The target is a pyridoxamine 5'-phosphate oxidase-related FMN-binding protein from Actinomycetota: MRDEVRAVLEEPLAQELMAAAIPARLAYTALDGTPRVVPMGYAWTGSALVMATVAKAPKVRALRANPTVALTVDTNEQPPHMLLVRGTTEIEIVDGVPEVFLDGARKLVRPEAWDGFEEGVRALYDRMAVLTVTPTWARLYDFTSRVPDVIAKQAAARGL

The starting design is a 63-residue minibinder: MKLTEKQKATNMLDELSEKVDDSTPKEELMKLIEELGKKHGLTPEMIELAKKVHRQYGGDELY

The two are predicted to dock like this:
């Protein structure tokens, strides 16, 4: 991962967004060449966003053919906070239910349903696909304390 | 070779993944789980467990 990408992802706001119970909105290219965007649970490892899904899922086949992805993590509040990431995906088939799947699912499954969900998933799956997204580009927008560069440059040119 | 209940469930879920994607309506997903669960010899309890998991997590993160 490049130093400028790491610097964005290591900012306190980026770390706060990735620790929150907010799914990533993962964009990828389907086998038919058209875009898809889906909510995904994930875990940040310090160097990658790691996800897991059913081993033969359509998105797994699509990502084998085209590993490039984009994703967002954002708040639904005012002012908004947004993390944008682009990256490449590596796929590994693992036995059983990997802990990264359960870590990501914590973002999406209500606390009161968790024990039943975990028990069910462990009873149903003897393998899963692990998707490891290595960031190659990132941007962080904090509209409470930052102005996007293009707006700041336009304001400076006008003497504001 | 004998299949365990988990192996039957995983085989059912593999076939399910070939028939559904992130746009499959939840009603159709539940119907397919029922049909494929019976085809693969899952117990009624395992079929209901599969449905419960898919209602709680949604098909779009699993497929």
């Amino acid at each position: 991962m490049r130093d400028e990408v790491r610097a964005v992802l290591e900012e306190p706001l980026a770390q706060e967004l990735m620790a929150a119970a907010i799914p990533a909105r993962l964009a990828y290219t389907a086998l038919d060449g058209t875009p898809r965007v889906v909510p995904m649970g994930y875990a940040w490892t310090g160097s990658a966003l790691v996800m897991a899904t059913v081993a033969k899922a359509p998105k797994v086949r699509a990502l084998r053919a085209n590993p490039t992805v984009a994703l967002t993590v954002d708040t639904n509040e005012q002012p908004p906070h947004m993390l944008l990431v682009r990256g490449t995906t590596e796929i590994e088939i693992v036995d059983g239910v990997p802990e990264v799947f359960l870590d990501g699912a914590r973002k999406l499954v209500r606390p009161e349903a968790w024990d039943g969900f975990e028990e069910g998933v462990r009873a149903l799956y003897d393998r899963m696909a692990v998707l490891t997204v290595t960031p190659t580009w990132a941007r962080l927008y904090d509209f409470t304390s930052r102005v996007p560069d293009v707006i700041a440059k336009q304001a400076a040119a006008r003497g504001l | 070779m004998k299949l365990t209940e988990k192996q039957k469930a995983t085989n059912m879920l593999d076939e399910l993944s070939e028939k559904v994607d992130d746009s499959t309506p939840k009603e159709e997903l539940m119907k397919l789980i029922e049909e494929l669960g019976k085809k693969h010899g899952l117990t009624p309890e395992m079929i209901e467990l599969a449905k419960k998991v898919h209602r709680q997590y949604g098909g779009d993160e699993l497929y």

The site on the target includes a largely hydrophobic helical surface formed by Phe101, Leu108, Phe117, Gly120, Val121 and Leu124. Beside it lie the target's Tyr125, the charged pair Asp126 and Arg127, and strands and loops bearing Pro39, Val54, Lys56 and Lys59. The binder meets this site mainly with its first and third helices and its C-terminal loop.

Every structure and binding effect described here is computed, not measured. Each candidate carries replacements in the binder and is compared with the parent, the best design up to that point.

## Candidate 1: Thr10His

Binder Thr10, in the first helix, hydrogen-bonds to the target backbone at Leu124 and Asp126. Is the Thr10His variant worse at binding than the parent?

Prediction: Yes, worse. His10 hydrogen-bonds to target Asp126 but loses both backbone bonds. Its bulky ring probably cannot fit where the small hydroxyl does.

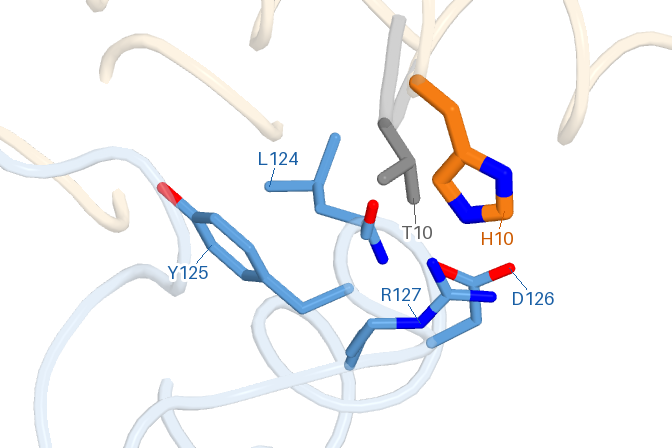
Thr10His, with the old side chain in gray, the new one in orange, and target Leu124 to Arg127 in blue. Here and below, any dashes link polar atoms that lie close in one sampled model; the text follows the consensus of the predictions, so the two can differ.

## Candidate 2: Lys6Glu

In the binder's first helix, Lys6 hydrogen-bonds to the backbone of target Arg122 and lies against Ala123, Tyr125 and Asp126. True or false: Lys6Glu changes binding very little?

Prediction: False; binding deteriorates. Glutamate cannot donate that hydrogen bond, and its negative charge sits near target Asp126, which likely repels it.

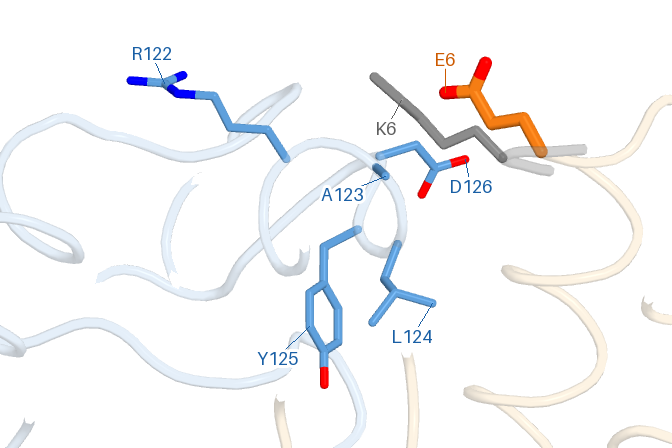
Lys6Glu beside target Arg122 to Asp126.

## Candidate 3: Ala9Leu

Binder Ala9, in the first helix, touches target Leu124. Is Ala9Leu deleterious to binding?

Prediction: No, it is neutral. Leucine touches the same residue, so its extra bulk seems to add little. The parent keeps alanine.

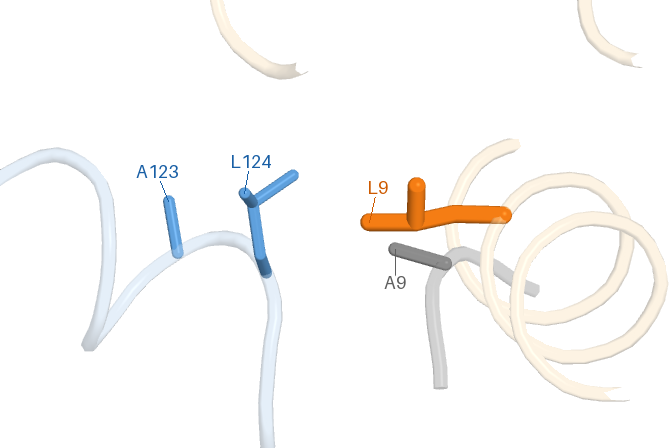
Ala9Leu with target Ala123 and Leu124.

## Candidate 4: Thr10Ser + Asp60Gly

Binder Thr10 bonds to the target backbone, while Asp60, in the C-terminal loop, rests on target Pro39 and bonds through its backbone to target Lys59. Would Thr10Ser + Asp60Gly be a gain or a loss for binding?

Prediction: A gain, and this becomes the parent. Ser10 trades the backbone bonds for a hydrogen bond to target Asp126. Gly60 leaves target Pro39 but keeps the Lys59 bond. Glycine may let the loop settle more easily, but this comparison cannot separate the two replacements.

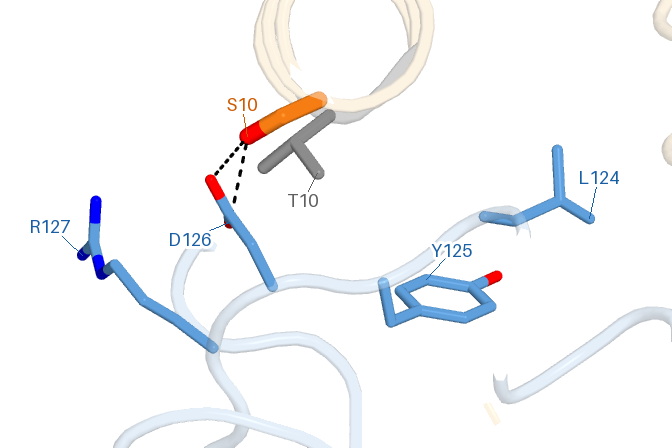
Thr10Ser with target Leu124 to Arg127.

## Candidate 5: Gln56Asn

Gln56, in the binder's third helix, contacts target Ala113 and Phe117. Is the Gln56Asn variant worse at binding than the parent?

Prediction: No, they're comparable. The shorter asparagine reaches only Ala113, suggesting that this position's contact with target Phe117 matters little. Glutamine stays.

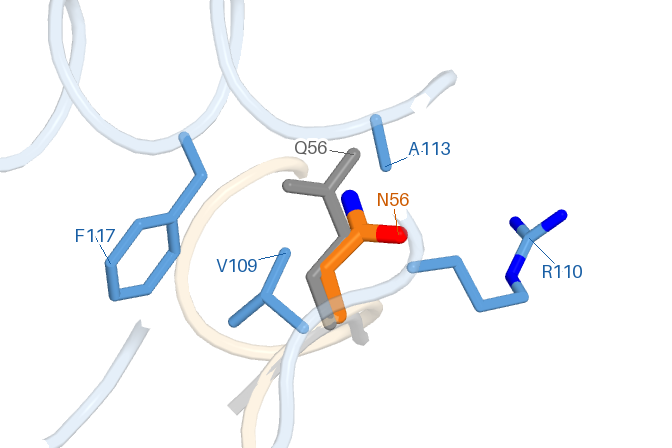
Gln56Asn near target Val109, Ala113 and Phe117.

## Candidate 6: Tyr57Glu

Binder Tyr57, just past the third helix, nestles among target Phe101, Ala105, Leu108, Val109 and Phe117. True or false: Tyr57Glu makes little difference to binding?

Prediction: False; binding deteriorates. Glutamate only grazes target Leu108 and Val109. A charged group is probably a poor substitute for an aromatic ring in this nonpolar pocket.

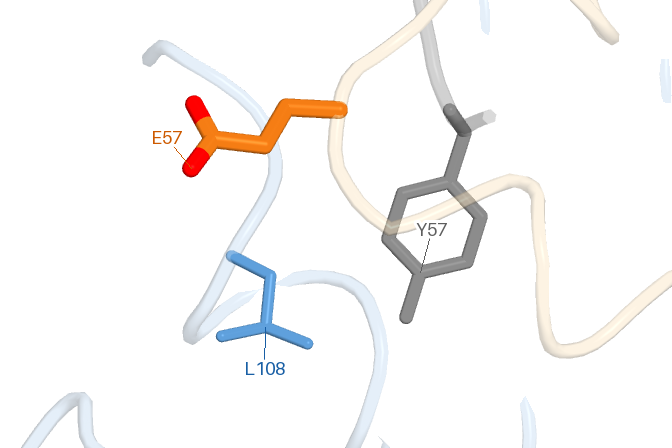
Tyr57Glu near target Leu108, with the old binder laid onto the new pose.

## Candidate 7: Asp14Glu

Binder Asp14, in the first helix, forms a salt bridge with target Lys56 in this parent. Is Asp14Glu deleterious to binding?

Prediction: No; it is advantageous, and it is carried forward. Glu14 pairs with target Arg127 and lies along Val54 and Lys56. The extra methylene plausibly gives it the reach to combine a salt bridge with broader packing.

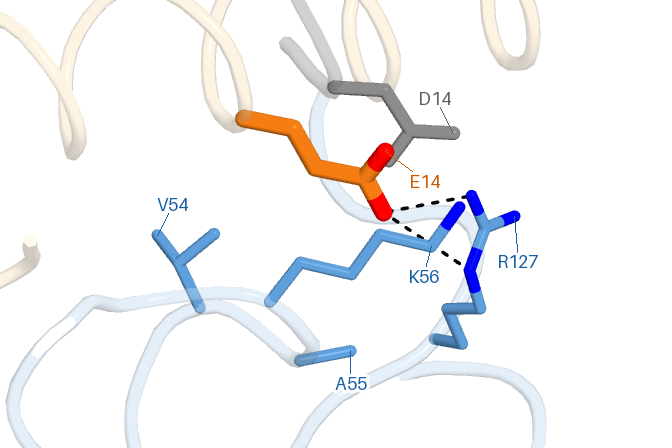
Asp14Glu among target Val54, Lys56 and Arg127.

## Candidate 8: Gly59Ala

Gly59, in the binder's C-terminal loop, makes only faint contact with target Pro23, Pro39, Met40 and Leu108. Would Gly59Ala be a gain or a loss?

Prediction: A loss. Alanine brushes target Lys59 instead, and binder Glu14 and Ser17 lose contact with target Val54. Such light local contacts explain little; the loop may need a backbone shape that favors glycine.

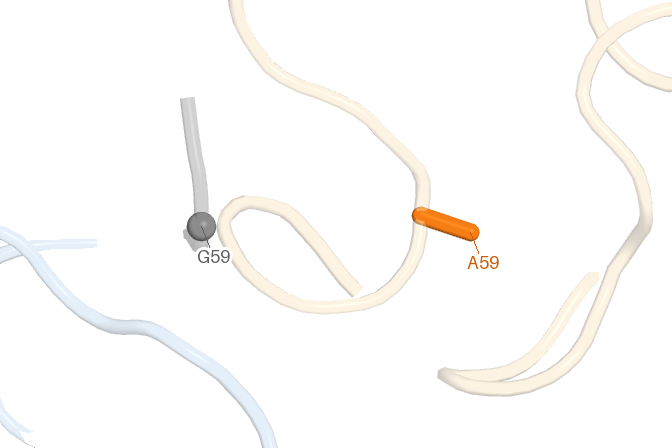
Gly59Ala, with the old binder laid onto the new pose and no target residue close enough to draw.

## Candidate 9: Ser10Thr

Binder Ser10 now touches target Asp126 and shares a main-chain hydrogen bond with Leu124. Is the Ser10Thr variant worse at binding than the parent?

Prediction: No, it's better, so threonine returns to the parent. It adds bonds to the target backbone at Leu124 and Asp126 and contacts Arg127. Its methyl group may hold the hydroxyl in position. Candidate 4 may therefore have improved despite its serine.

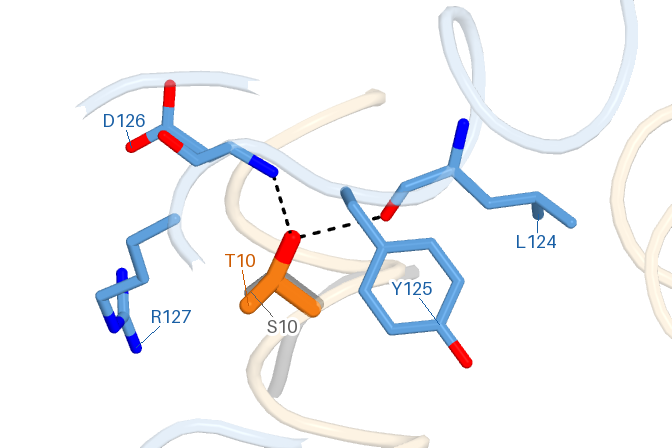
Ser10Thr with target Leu124 to Arg127.

## Candidate 10: Asp22Ile

Asp22, in the loop after the binder's first helix, scarcely reaches target Val37. True or false: Asp22Ile changes binding very little?

Prediction: False; binding improves, and Ile22 joins the parent. It settles against target Pro39, whose nonpolar ring likely suits a hydrocarbon side chain better than a carboxylate.

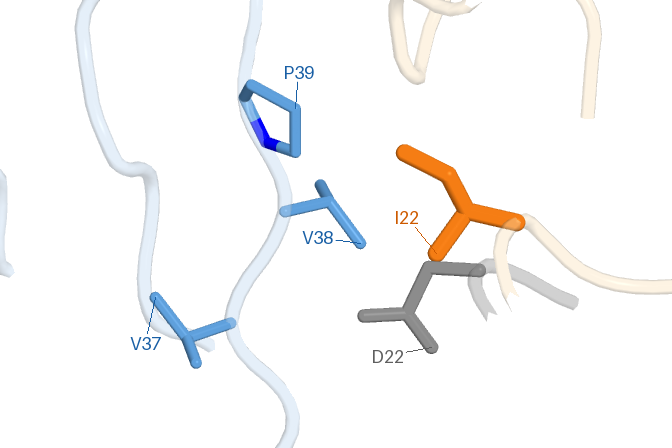
Asp22Ile beside target Val37, Val38 and Pro39.

## Candidate 11: Thr10Ser + Glu61Arg

Binder Thr10 again bonds to the target backbone. Glu61, in the C-terminal loop, contacts target Met40, Ala52 and Phe101 and hydrogen-bonds with Gly41, Thr53 and Val54. Is Thr10Ser + Glu61Arg deleterious to binding?

Prediction: Yes, deleterious. The binder's new Arg61 gives up those bonds and lies against target Pro39 and Leu108, while Ser10 loses a bond to target Leu124. Serine already trails threonine in candidate 9, so arginine's share of the loss is uncertain.

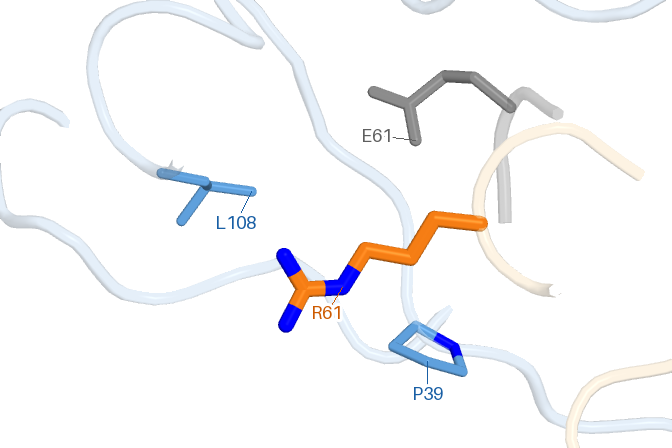
Glu61Arg near target Pro39 and Leu108, with the old binder laid onto the new pose.

## Candidate 12: Val53Ile

Val53, in the binder's third helix, sits against target Phe117, Gly120, Val121 and Leu124. Would Val53Ile be a gain or a loss?

Prediction: Neither one. Isoleucine keeps the same partners, so the patch apparently accepts an extra carbon without rewarding it. Valine stays.

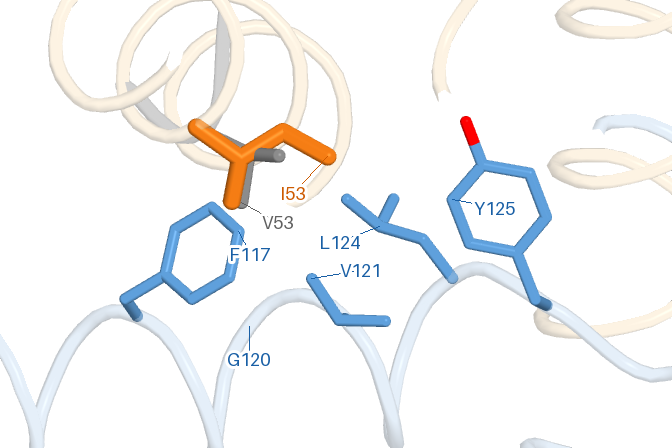
Val53Ile with target Phe117, Gly120, Val121 and Leu124.

## Candidate 13: Leu49Met

Binder Leu49, also in the third helix, covers target Gly120 and Leu124. Does the Leu49Met variant bind worse than the parent?

Prediction: No, they're comparable. Methionine keeps both contacts and adds target Ala123, so either hydrophobic side chain seems adequate. The parent retains leucine.

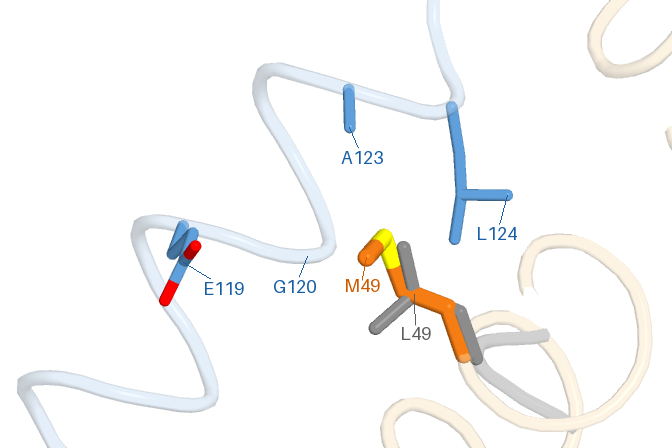
Leu49Met with target Gly120, Ala123 and Leu124.

## Candidate 14: Lys6Asp + Gly60Ile

Binder Lys6 bonds to the backbone of target Arg122, and the backbone of binder Gly60 bonds to target Pro39 and Lys59. True or false: Lys6Asp + Gly60Ile leaves binding much the same?

Prediction: False; binding deteriorates. Asp6 loses its bond and brings a negative charge near target Asp126, echoing candidate 2. Ile60 contacts target Pro39 and Met40 but loses both hydrogen bonds. Either replacement, or both, could be responsible.

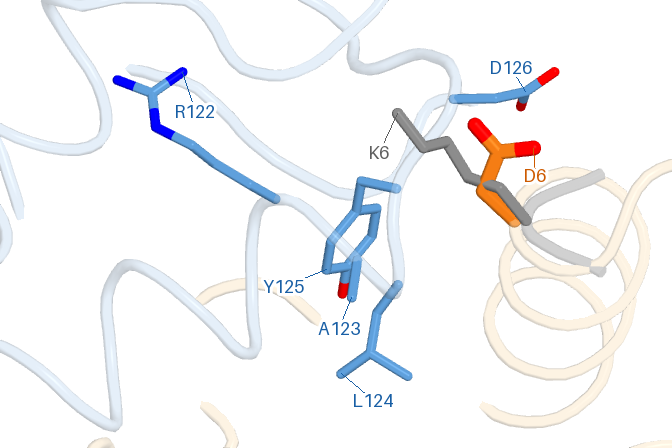
Lys6Asp beside target Arg122 to Asp126.

## Candidate 15: Glu14Tyr

Binder Glu14 forms a salt bridge with target Arg127 and touches Val54 and Lys56. Is Glu14Tyr deleterious to binding?

Prediction: Yes, deleterious. Tyrosine spreads over target Val54, Ala55 and Lys56, but the salt bridge disappears, as do the contacts of binder Thr10 and Asn11 with Arg127. The added packing apparently cannot compensate.

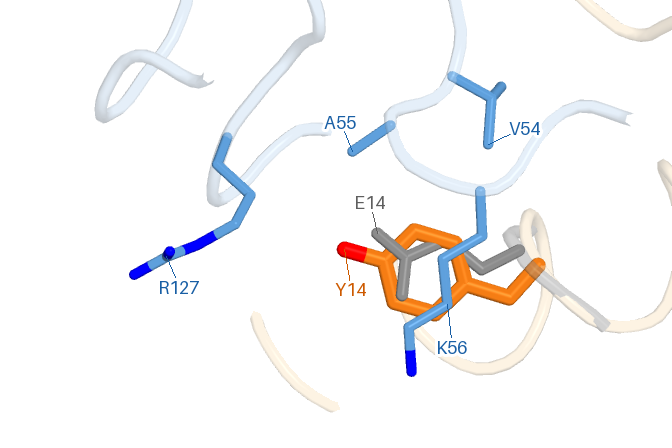
Glu14Tyr among target Val54, Ala55, Lys56 and Arg127.

## Candidate 16: Glu61Val

Binder Glu61 touches target Met40, Ala52 and Phe101, bonding to Gly41 through its side chain and to Thr53 and Val54 through its backbone. Would Glu61Val be a gain or a loss?

Prediction: Neither one, and glutamate stays. Valine loses the bond to target Gly41 but preserves both backbone bonds and the Phe101 contact, which may matter more than the charge.

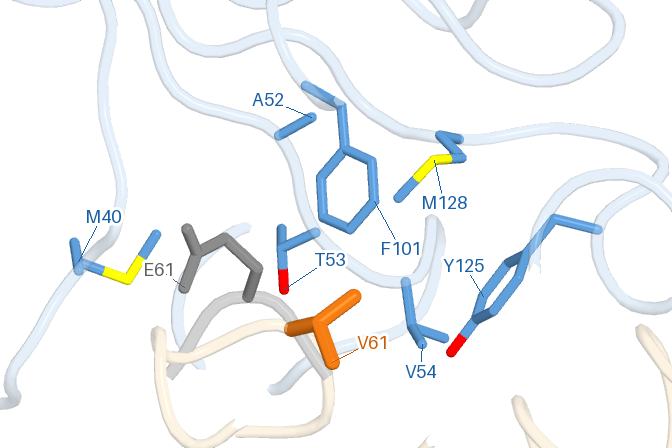
Glu61Val with target Met40, Thr53, Val54 and Phe101.

## Candidate 17: Val53Lys

Binder Val53 occupies the patch made by target Phe117, Gly120, Val121 and Leu124. Is the Val53Lys variant worse at binding than the parent?

Prediction: Yes, worse. Lysine gains a hydrogen bond to target Tyr125 but loses Phe117 and Gly120. Placing a charge on this nonpolar surface probably costs more than the bond returns.

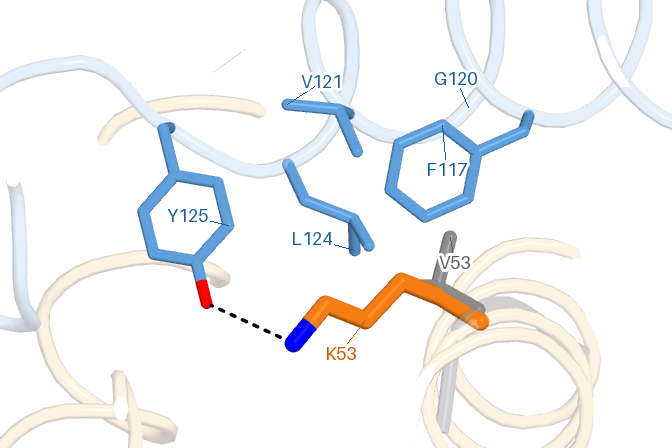
Val53Lys with target Phe117, Val121, Leu124 and Tyr125.

## The best design

Candidate 10, carrying Asp14Glu + Asp22Ile + Asp60Gly, is predicted to bind far better than the start, with a confidently modelled interface: MKLTEKQKATNMLEELSEKVDISTPKEELMKLIEELGKKHGLTPEMIELAKKVHRQYGGGELY

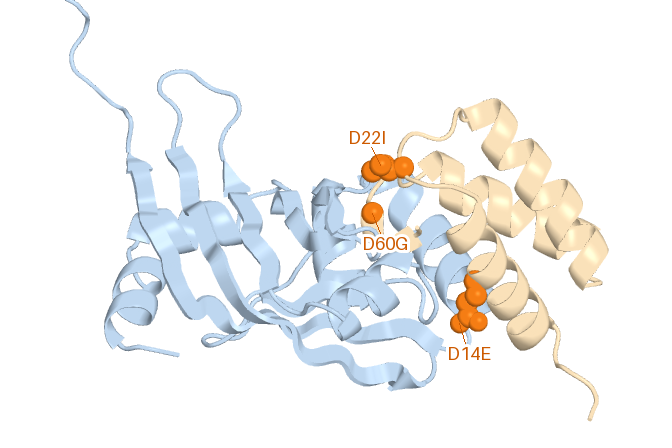
The final complex, with the target in pale blue, the binder in pale orange, and side chains that differ from the start as orange spheres.

## What this target wants

On the binder's first helix, the predictions favor well-fitted polar side chains: Lys6 and Thr10 to bond with the target backbone, and Glu14 to pair with target Arg127. The target's hydrophobic helices suit nonpolar residues at binder positions 49 and 53, with some latitude in shape, and the aromatic ring of Tyr57. Binder Ile22 adds a nonpolar contact with target Pro39. In the C-terminal loop, the predictions favor glycines at 59 and 60, although 60 is never varied alone, and a residue at 61 that preserves its backbone bonds.

They argue against acidic residues at binder position 6, histidine or serine at 10, tyrosine at 14, lysine at 53, glutamate at 57 and even a methyl group at 59.